The target is a response regulator receiver domain-containing protein from Balneolaceae: MEVIMAKKIMLVEDDPLLAIVEEKLITKLGYKVVGKAQSGEEALRIISEIDPDIVIMDVQLAGDLDGIETTLQLHEKHQELPVIFLSGDDNAHVLHRAKQAGCIDFLLKPVSLGALSEPLEKAVKTLSSQTNFAA

The starting binder is an antibody Fv: VH: EVQLVQSGAEVKKPGASVKVSCKASGYTFTSSRIHWVRQAPGQGLEWIGYISPRNGKTTYRRKFQGRVTMTADTSTSTVYMELSSLRSEDTAVYYCARIGFVPDWGLKAYWGQGTLVTVSS VL: DVQVTQSPSSLSASVGDRVTITCRSSQSIDSEDYISLLSWYLHKPGKAPQLLIYEASKRVSGVPDRFSGSGSGTDFTLTISSLQPEDFATYYCQQVDIYFWTFGQGTKVEIK

Computed backbone of the complex, before any changes:
């Protein structure tokens, strides 16, 4: 019997009802949400404690940092940590900032099961590539 | 401490309008929708709609569409619900409410204290 | 539109009784392309409603163990295992999705 451990997801979303929907979608896809935060500052603190595999990051957050600024800080210490952005806004400026910060994908809210599946699989493949290189 | 503090009781004539305020404190105002719910005497809880303070987007129950307007003022962390063309059936206690996170992955509901609006001749 | 129906509309009970309230939604909360939650509120005159249960069975922190929720799909139950004096109130089930809140008509629990 093979035990395959679900990838650990950090969810950063400041809308509580969207966070519940997103967590349920993530769970239906076979992943485990191990942390949730409403702000970039909270996310940075929690991520250092729980060491997630993938971050799903809302661009607009509570607090002083937005999700893009949070990702920039996150990558100073966790350079290889895959990030998928969620946004209610896909204007060219937001999209440009997100791509410059480095992400697996950028998704428009509210997300569907189908929209979330492929970015998560891509993030998992990115993690596997990192592990093979470290050998 | 999260608090929602509403404006005081109002007495109105039929055909008038009422504007109830809900001042939020203790959390990031733009991070949560504010819902409005009322209870008329002898009746159950009735959802009116919500506003998202982040972008001002609203959703109203169909029966209130055209009579209700919700607005948000981010500089004062206050939402407003205005109900126009008042009828005696609009006599009710009006509540604002928010769903928020607590640290243990849970939800918690926060409600204002309620505002009695009385519509009478 | 989602409709939520409670049963019974009212009941009389004594302290220590087991009380069961049922809730039926016109739309499943568990469908593959629709996600919502089923919640339970307690409401006393002159006080704001109090959330007791969310996601059908999860108690809000600080809510006593005597309150339990169960059910899935369209059929849900709130159980009070041993009614206490402070539990005489009106109870509402609520279906919540990302846009709408839909309350049941309420169940008034009165002292016998």

Binder residues are marked HC (heavy chain) or LC (light chain) and numbered sequentially along each chain, not by an antibody scheme. Unmarked residues belong to the target.

The site centres on a helix that displays nonpolar Pro16, Leu17, Leu18, Ile20 and Val21. Acidic Asp14 and Asp15 precede it, Lys24 and Lys28 lie farther along, and Lys36, Gln38 and Pro110 flank it. CDR-H3, CDR-L1 and CDR-L3 cover the nonpolar surface, while HC Arg33 and HC Arg54 pair with the aspartates.

Each trial modifies the baseline, the best design so far. All structures and effects described here are predictions from modelling, with no experimental test behind them.

## Trial 1: LC Leu37→Trp + LC Tyr99→Trp

LC Leu37, in CDR-L1, rests against Ile20, and LC Tyr99, in CDR-L3, only grazes Pro110. With both replaced by tryptophan, the variant is predicted to bind worse, so the starting design remains the baseline.

The modelled complex is too uncertain to assign new contacts. An indole ring may be too bulky beside the helix, but either substitution could be responsible.

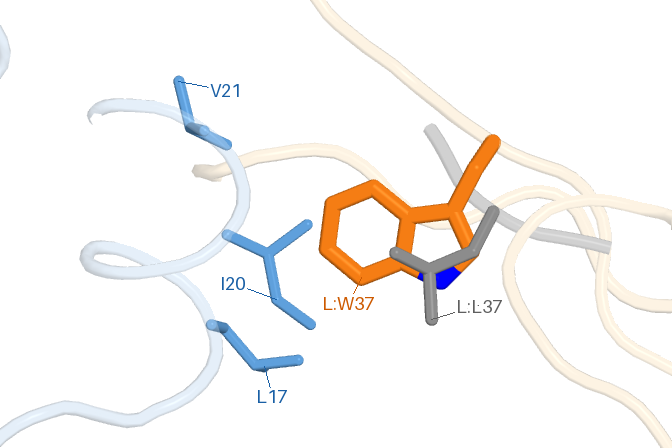
LC Leu37→Trp near Leu17, Ile20 and Val21, with the old side chain in gray, the new one in orange and target residues in blue. Dashes in these pictures mark polar contacts in a single prediction; a bond that most other predictions lack is treated as absent in the text.

## Trial 2: HC Phe101→Tyr + LC Val96→Ser

HC Phe101, in CDR-H3, lies against Pro16, Ala19 and Gln38, while LC Val96, in CDR-L3, touches Leu17. Predicted binding is weaker, and the pair is dropped.

No reliable binding geometry emerges. Both substitutions bring a hydroxyl to a largely nonpolar contact, where shedding water without gaining a hydrogen bond would be costly.

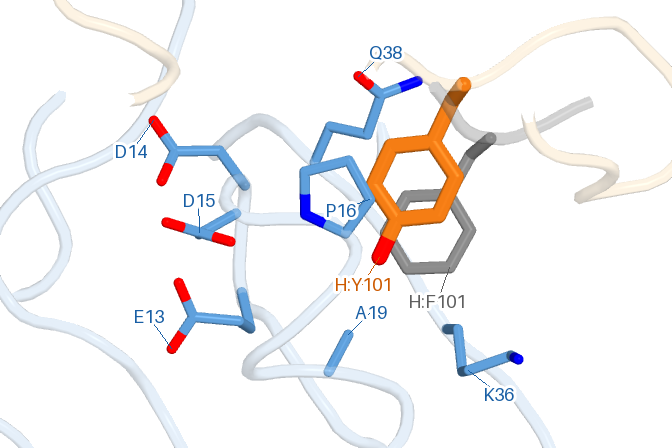
HC Phe101→Tyr among target residues including Pro16, Ala19 and Gln38.

## Trial 3: HC Phe101→Gln

Here only the ring touching Pro16, Ala19 and Gln38 changes, giving way to a flexible amide. This is predicted to diminish binding, and the baseline stands.

The glutamine cannot be placed with confidence. Still, a single substitution ties the loss to this position, suggesting that the surface around Pro16 prefers a hydrophobic partner.

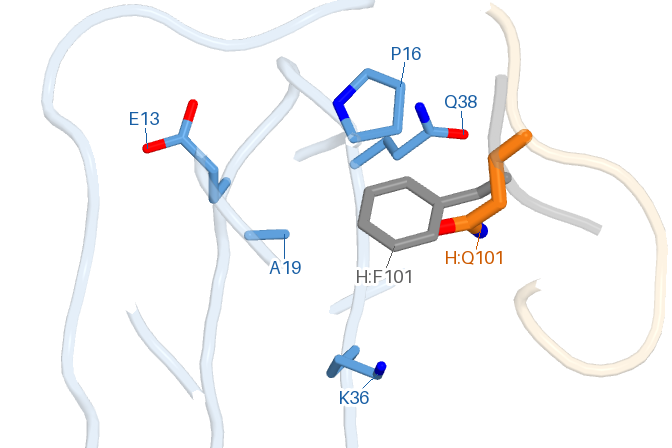
HC Phe101→Gln with the target's Glu13, Pro16, Ala19, Lys36 and Gln38.

## Trial 4: HC Ile99→Val + LC Leu37→Ile

HC Ile99, in CDR-H3, makes marginal contact with Pro16, and LC Leu37 meets Ile20. The variant is predicted to bind worse and is set aside.

Its contacts are uncertain. Valine removes a carbon and isoleucine moves a branch toward the backbone, so either might loosen the fit while remaining hydrophobic.

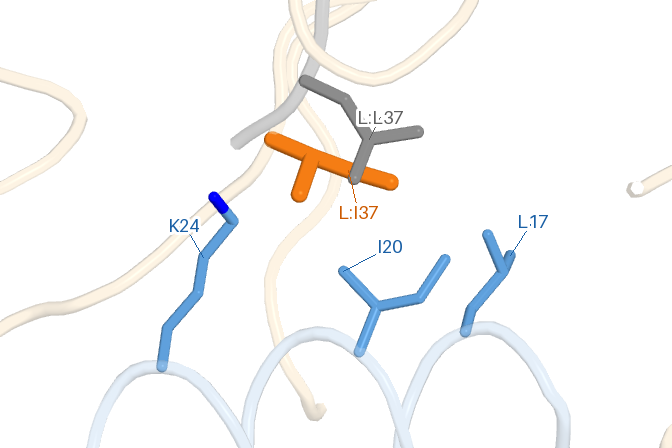
LC Leu37→Ile beside the target's Leu17, Ile20 and Lys24.

## Trial 5: LC Glu55→Asp

LC Glu55, in CDR-L2, leans on Lys24, and aspartate keeps its charge on a shorter side chain. Predicted binding is essentially unchanged, so the baseline keeps glutamate.

LC Asp55 forms a salt bridge with Lys24. Elsewhere, LC Tyr54 gains contact with Ile20 while HC Ser31 loses Asp14. These shifts may cancel, and surface salt bridges often add little because water already stabilizes both charges.

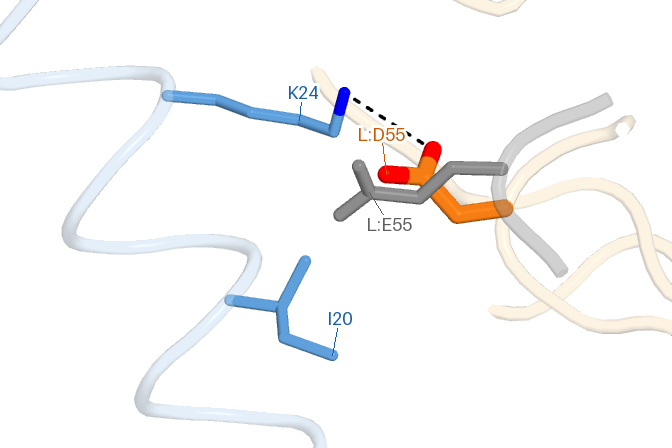
LC Glu55→Asp with the target's Ile20 and Lys24.

## Trial 6: HC Ser31→Tyr + HC Leu107→Met

HC Ser31, in CDR-H1, sits against Asp14, and HC Leu107, in CDR-H3, against Ile20. Predicted binding is far weaker, and neither substitution is kept.

The model offers no dependable arrangement of the complex. Tyrosine may crowd the acidic loop, or flexible methionine may cover Ile20 less snugly than leucine; this trial cannot separate the two.

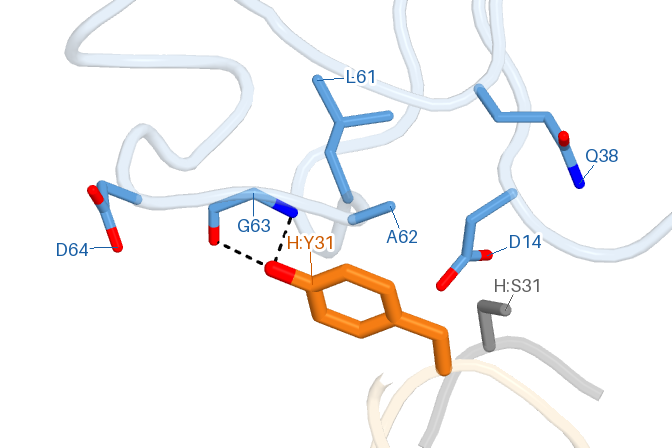
HC Ser31→Tyr near target residues including Asp14, Gln38, Leu61 and Ala62.

## Trial 7: LC Asp30→Thr + LC Leu37→Lys

Both positions are in CDR-L1, where LC Asp30 brushes Lys28 and LC Leu37 contacts Ile20. The pair is predicted to diminish binding sharply and is discarded.

New contacts cannot be assigned. Lysine would put a charge against a nonpolar surface, and both substitutions make the loop more positive near Lys24 and Lys28, so charge burial and repulsion are plausible causes.

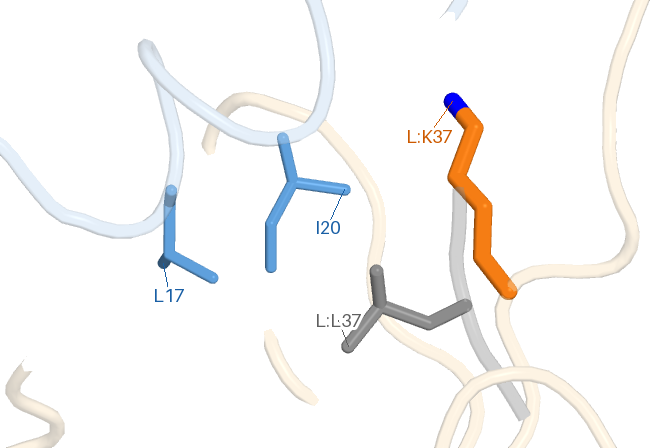
LC Leu37→Lys overlaid on the baseline's pose, with the target's Leu17 and Ile20.

## Trial 8: HC Val102→Thr + LC Glu55→Asp

HC Val102, in CDR-H3, has no consistent contact with the target, while LC Glu55 touches Lys24. This variant is predicted to bind better and becomes the baseline.

LC Asp55 again forms a salt bridge with Lys24, and HC Thr102 finds no lasting partner on the target. Because aspartate alone made little difference, the threonine appears to matter, by itself or in combination. The contacts do not explain how.

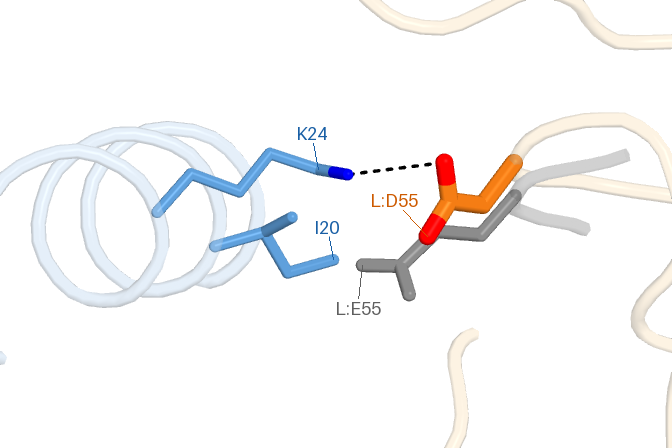
LC Glu55→Asp beside the target's Ile20 and Lys24.

## Trial 9: HC Arg54→Asn + LC Asp55→Asn

HC Arg54, in CDR-H2, forms a salt bridge with Asp14 and lies against Gln60, hydrogen bonding to it, though it also approaches the like-charged Lys109. LC Asp55 pairs with Lys24. The variant is predicted to bind much worse, so both charged residues stay.

Its placement is unreliable, but neutral asparagines can preserve neither salt bridge. That loss probably outweighs any relief from repulsion near Lys109, although each position's share is unknown.

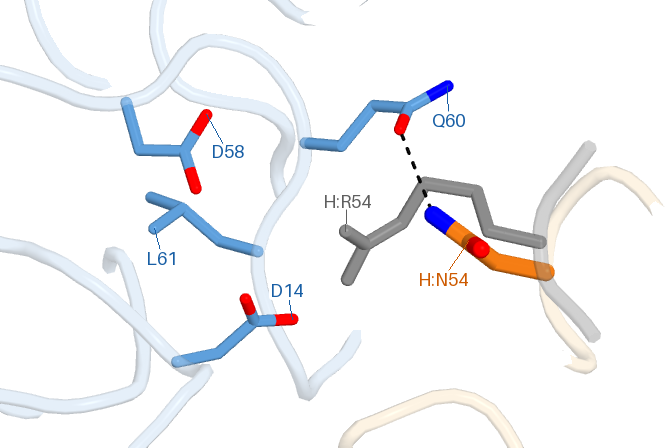
HC Arg54→Asn with the target's Asp14, Asp58, Gln60 and Leu61.

## Trial 10: HC Ile99→Phe + LC Ile98→Val

In the current baseline, HC Ile99 touches Leu17, and LC Ile98, in CDR-L3, spans Leu18, Val21 and Pro110. Together the substitutions are predicted to boost binding, and both are carried forward.

HC Phe99 stays on Leu17, while LC Val98 keeps Leu18 and Pro110 but releases Val21. Salt bridges from HC Arg33 to Asp15 and from LC Asp30 to Lys28 disappear. The contacts alone do not explain the gain; adding bulk at one position and trimming another may let the helix seat better.

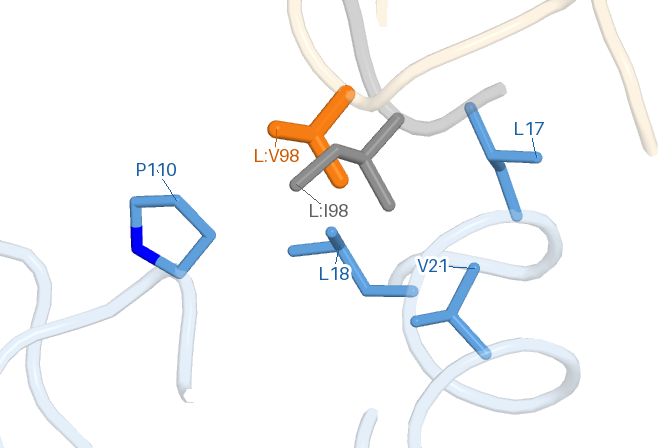
LC Ile98→Val near the target's Leu17, Leu18, Val21 and Pro110.

## Trial 11: HC Phe99→Leu + LC Tyr99→Phe

HC Phe99 contacts Leu17, and LC Tyr99 now rests on Pro110. The variant is predicted to bind about equally well, leaving the baseline as it is.

HC Leu99 only skims Pro16 and Leu17, while LC Phe99 retains Pro110. Neither the HC ring nor the LC hydroxyl seems essential, unless their effects offset each other.

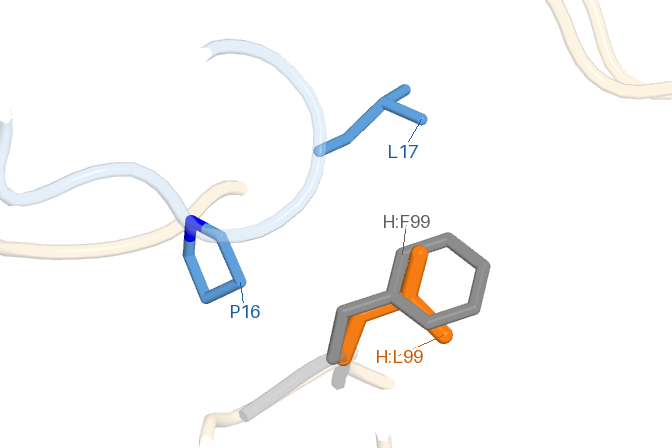
HC Phe99→Leu with the target's Pro16 and Leu17.

## Trial 12: HC Phe99→Ile + LC Val98→Leu

HC Phe99, on Leu17, reverts to isoleucine, while LC Val98, on Leu18 and Pro110, grows by a carbon. Predicted binding is weaker, and the baseline holds.

HC Ile99 still meets Leu17, LC Leu98 adds Val21, and LC Asp30 regains its salt bridge with Lys28. Extra contacts therefore need not strengthen predicted binding. As in trial 10, the distribution of bulk may be what matters, though neither position is isolated.

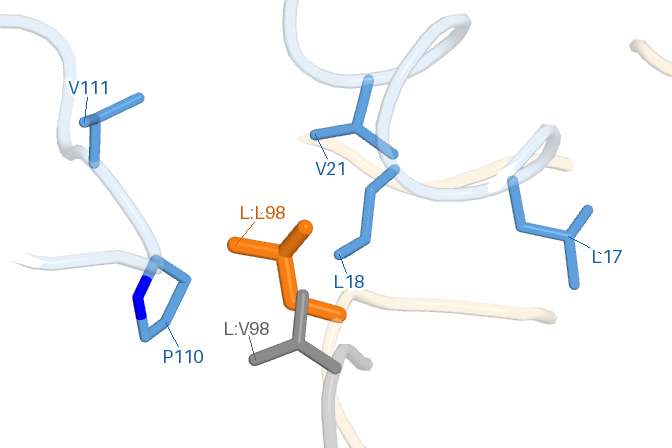
LC Val98→Leu among the target's Leu17, Leu18, Val21, Pro110 and Val111.

## Trial 13: HC Trp105→Val + HC Leu107→Pro

Within CDR-H3, HC Trp105 lies across Lys36, Ala37 and Gln38, and HC Leu107 covers Pro16 and Ile20. Replacing them is predicted to diminish binding greatly, so both residues remain.

The resulting complex is too uncertain to interpret. Valine probably cannot cover the surface that tryptophan does, and proline, which restricts the backbone and removes its amide hydrogen, may distort the loop.

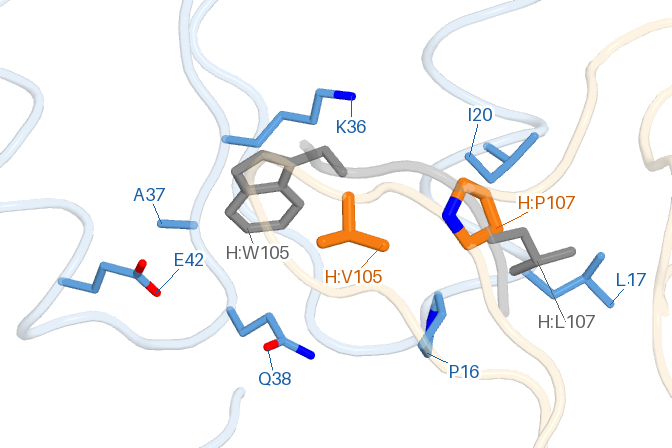
HC Trp105→Val + HC Leu107→Pro overlaid on the baseline's pose, near target residues including Pro16, Ile20, Lys36, Ala37 and Gln38.

## Trial 14: HC Phe101→Leu

The ring of HC Phe101 now touches Asp15, Pro16, Ala19 and Gln38. With leucine in its place, predicted binding is stronger, and the substitution is kept.

HC Leu101 contacts Pro16, Ile20 and Gln38. HC Trp105 reaches Ala19, HC Arg33 recovers its salt bridge with Asp15, and the backbones of LC Asp33 and the target's Leu113 form a hydrogen bond. Meanwhile, LC Ile35 loses Val21 and LC Val98 loses Leu18. Leucine offers the hydrophobicity that glutamine lacks, with less bulk than phenylalanine or tyrosine, which may let the surrounding loops settle differently.

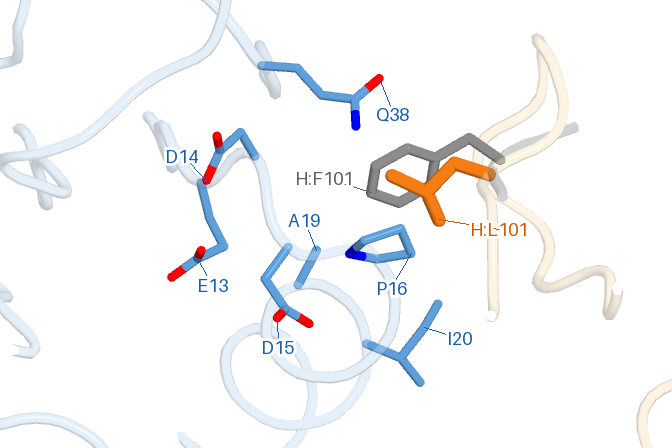
HC Phe101→Leu among target residues including Asp15, Pro16, Ala19, Ile20 and Gln38.

## The resulting design

The best design overall comes from trial 14: VH: EVQLVQSGAEVKKPGASVKVSCKASGYTFTSSRIHWVRQAPGQGLEWIGYISPRNGKTTYRRKFQGRVTMTADTSTSTVYMELSSLRSEDTAVYYCARFGLTPDWGLKAYWGQGTLVTVSS VL: DVQVTQSPSSLSASVGDRVTITCRSSQSIDSEDYISLLSWYLHKPGKAPQLLIYDASKRVSGVPDRFSGSGSGTDFTLTISSLQPEDFATYYCQQVDVYFWTFGQGTKVEIK

It carries HC Ile99→Phe + HC Phe101→Leu + HC Val102→Thr + LC Glu55→Asp + LC Ile98→Val. It is predicted to bind far better than the starting design, although confidence in its modelled interface is only moderate.

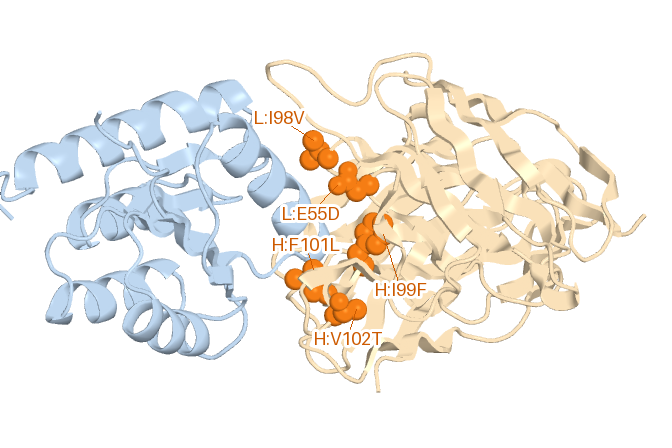
The whole final complex, with the target in pale blue, the binder in pale orange and side chains that differ from the start as orange spheres.

## What this target wants

The predictions favor closely fitted hydrophobic side chains over Pro16, Leu17 and Ile20. The clearest evidence is at HC 101, where leucine is preferred to phenylalanine, and phenylalanine to glutamine. Paired substitutions give less direct support for keeping HC Leu107, LC Leu37 and LC Val96 on the helix, and broad HC Trp105 across Lys36 to Gln38. They also favor HC Phe99, or possibly leucine there, together with small LC Val98 beside Pro110.

At the edges, the models favor complementary charges: HC Arg54 with Asp14, HC Arg33 with Asp15, and an acid at LC 55 with Lys24. Aspartate at that position is predicted to help when accompanied by HC Thr102.

The predictions argue against polar or charged groups on the nonpolar patch, and against neutralizing HC 54 and LC 55 together. Large rings at HC 31 or LC 37, a small residue at HC 105 and proline at HC 107 also look unfavorable, though each is seen only alongside another substitution.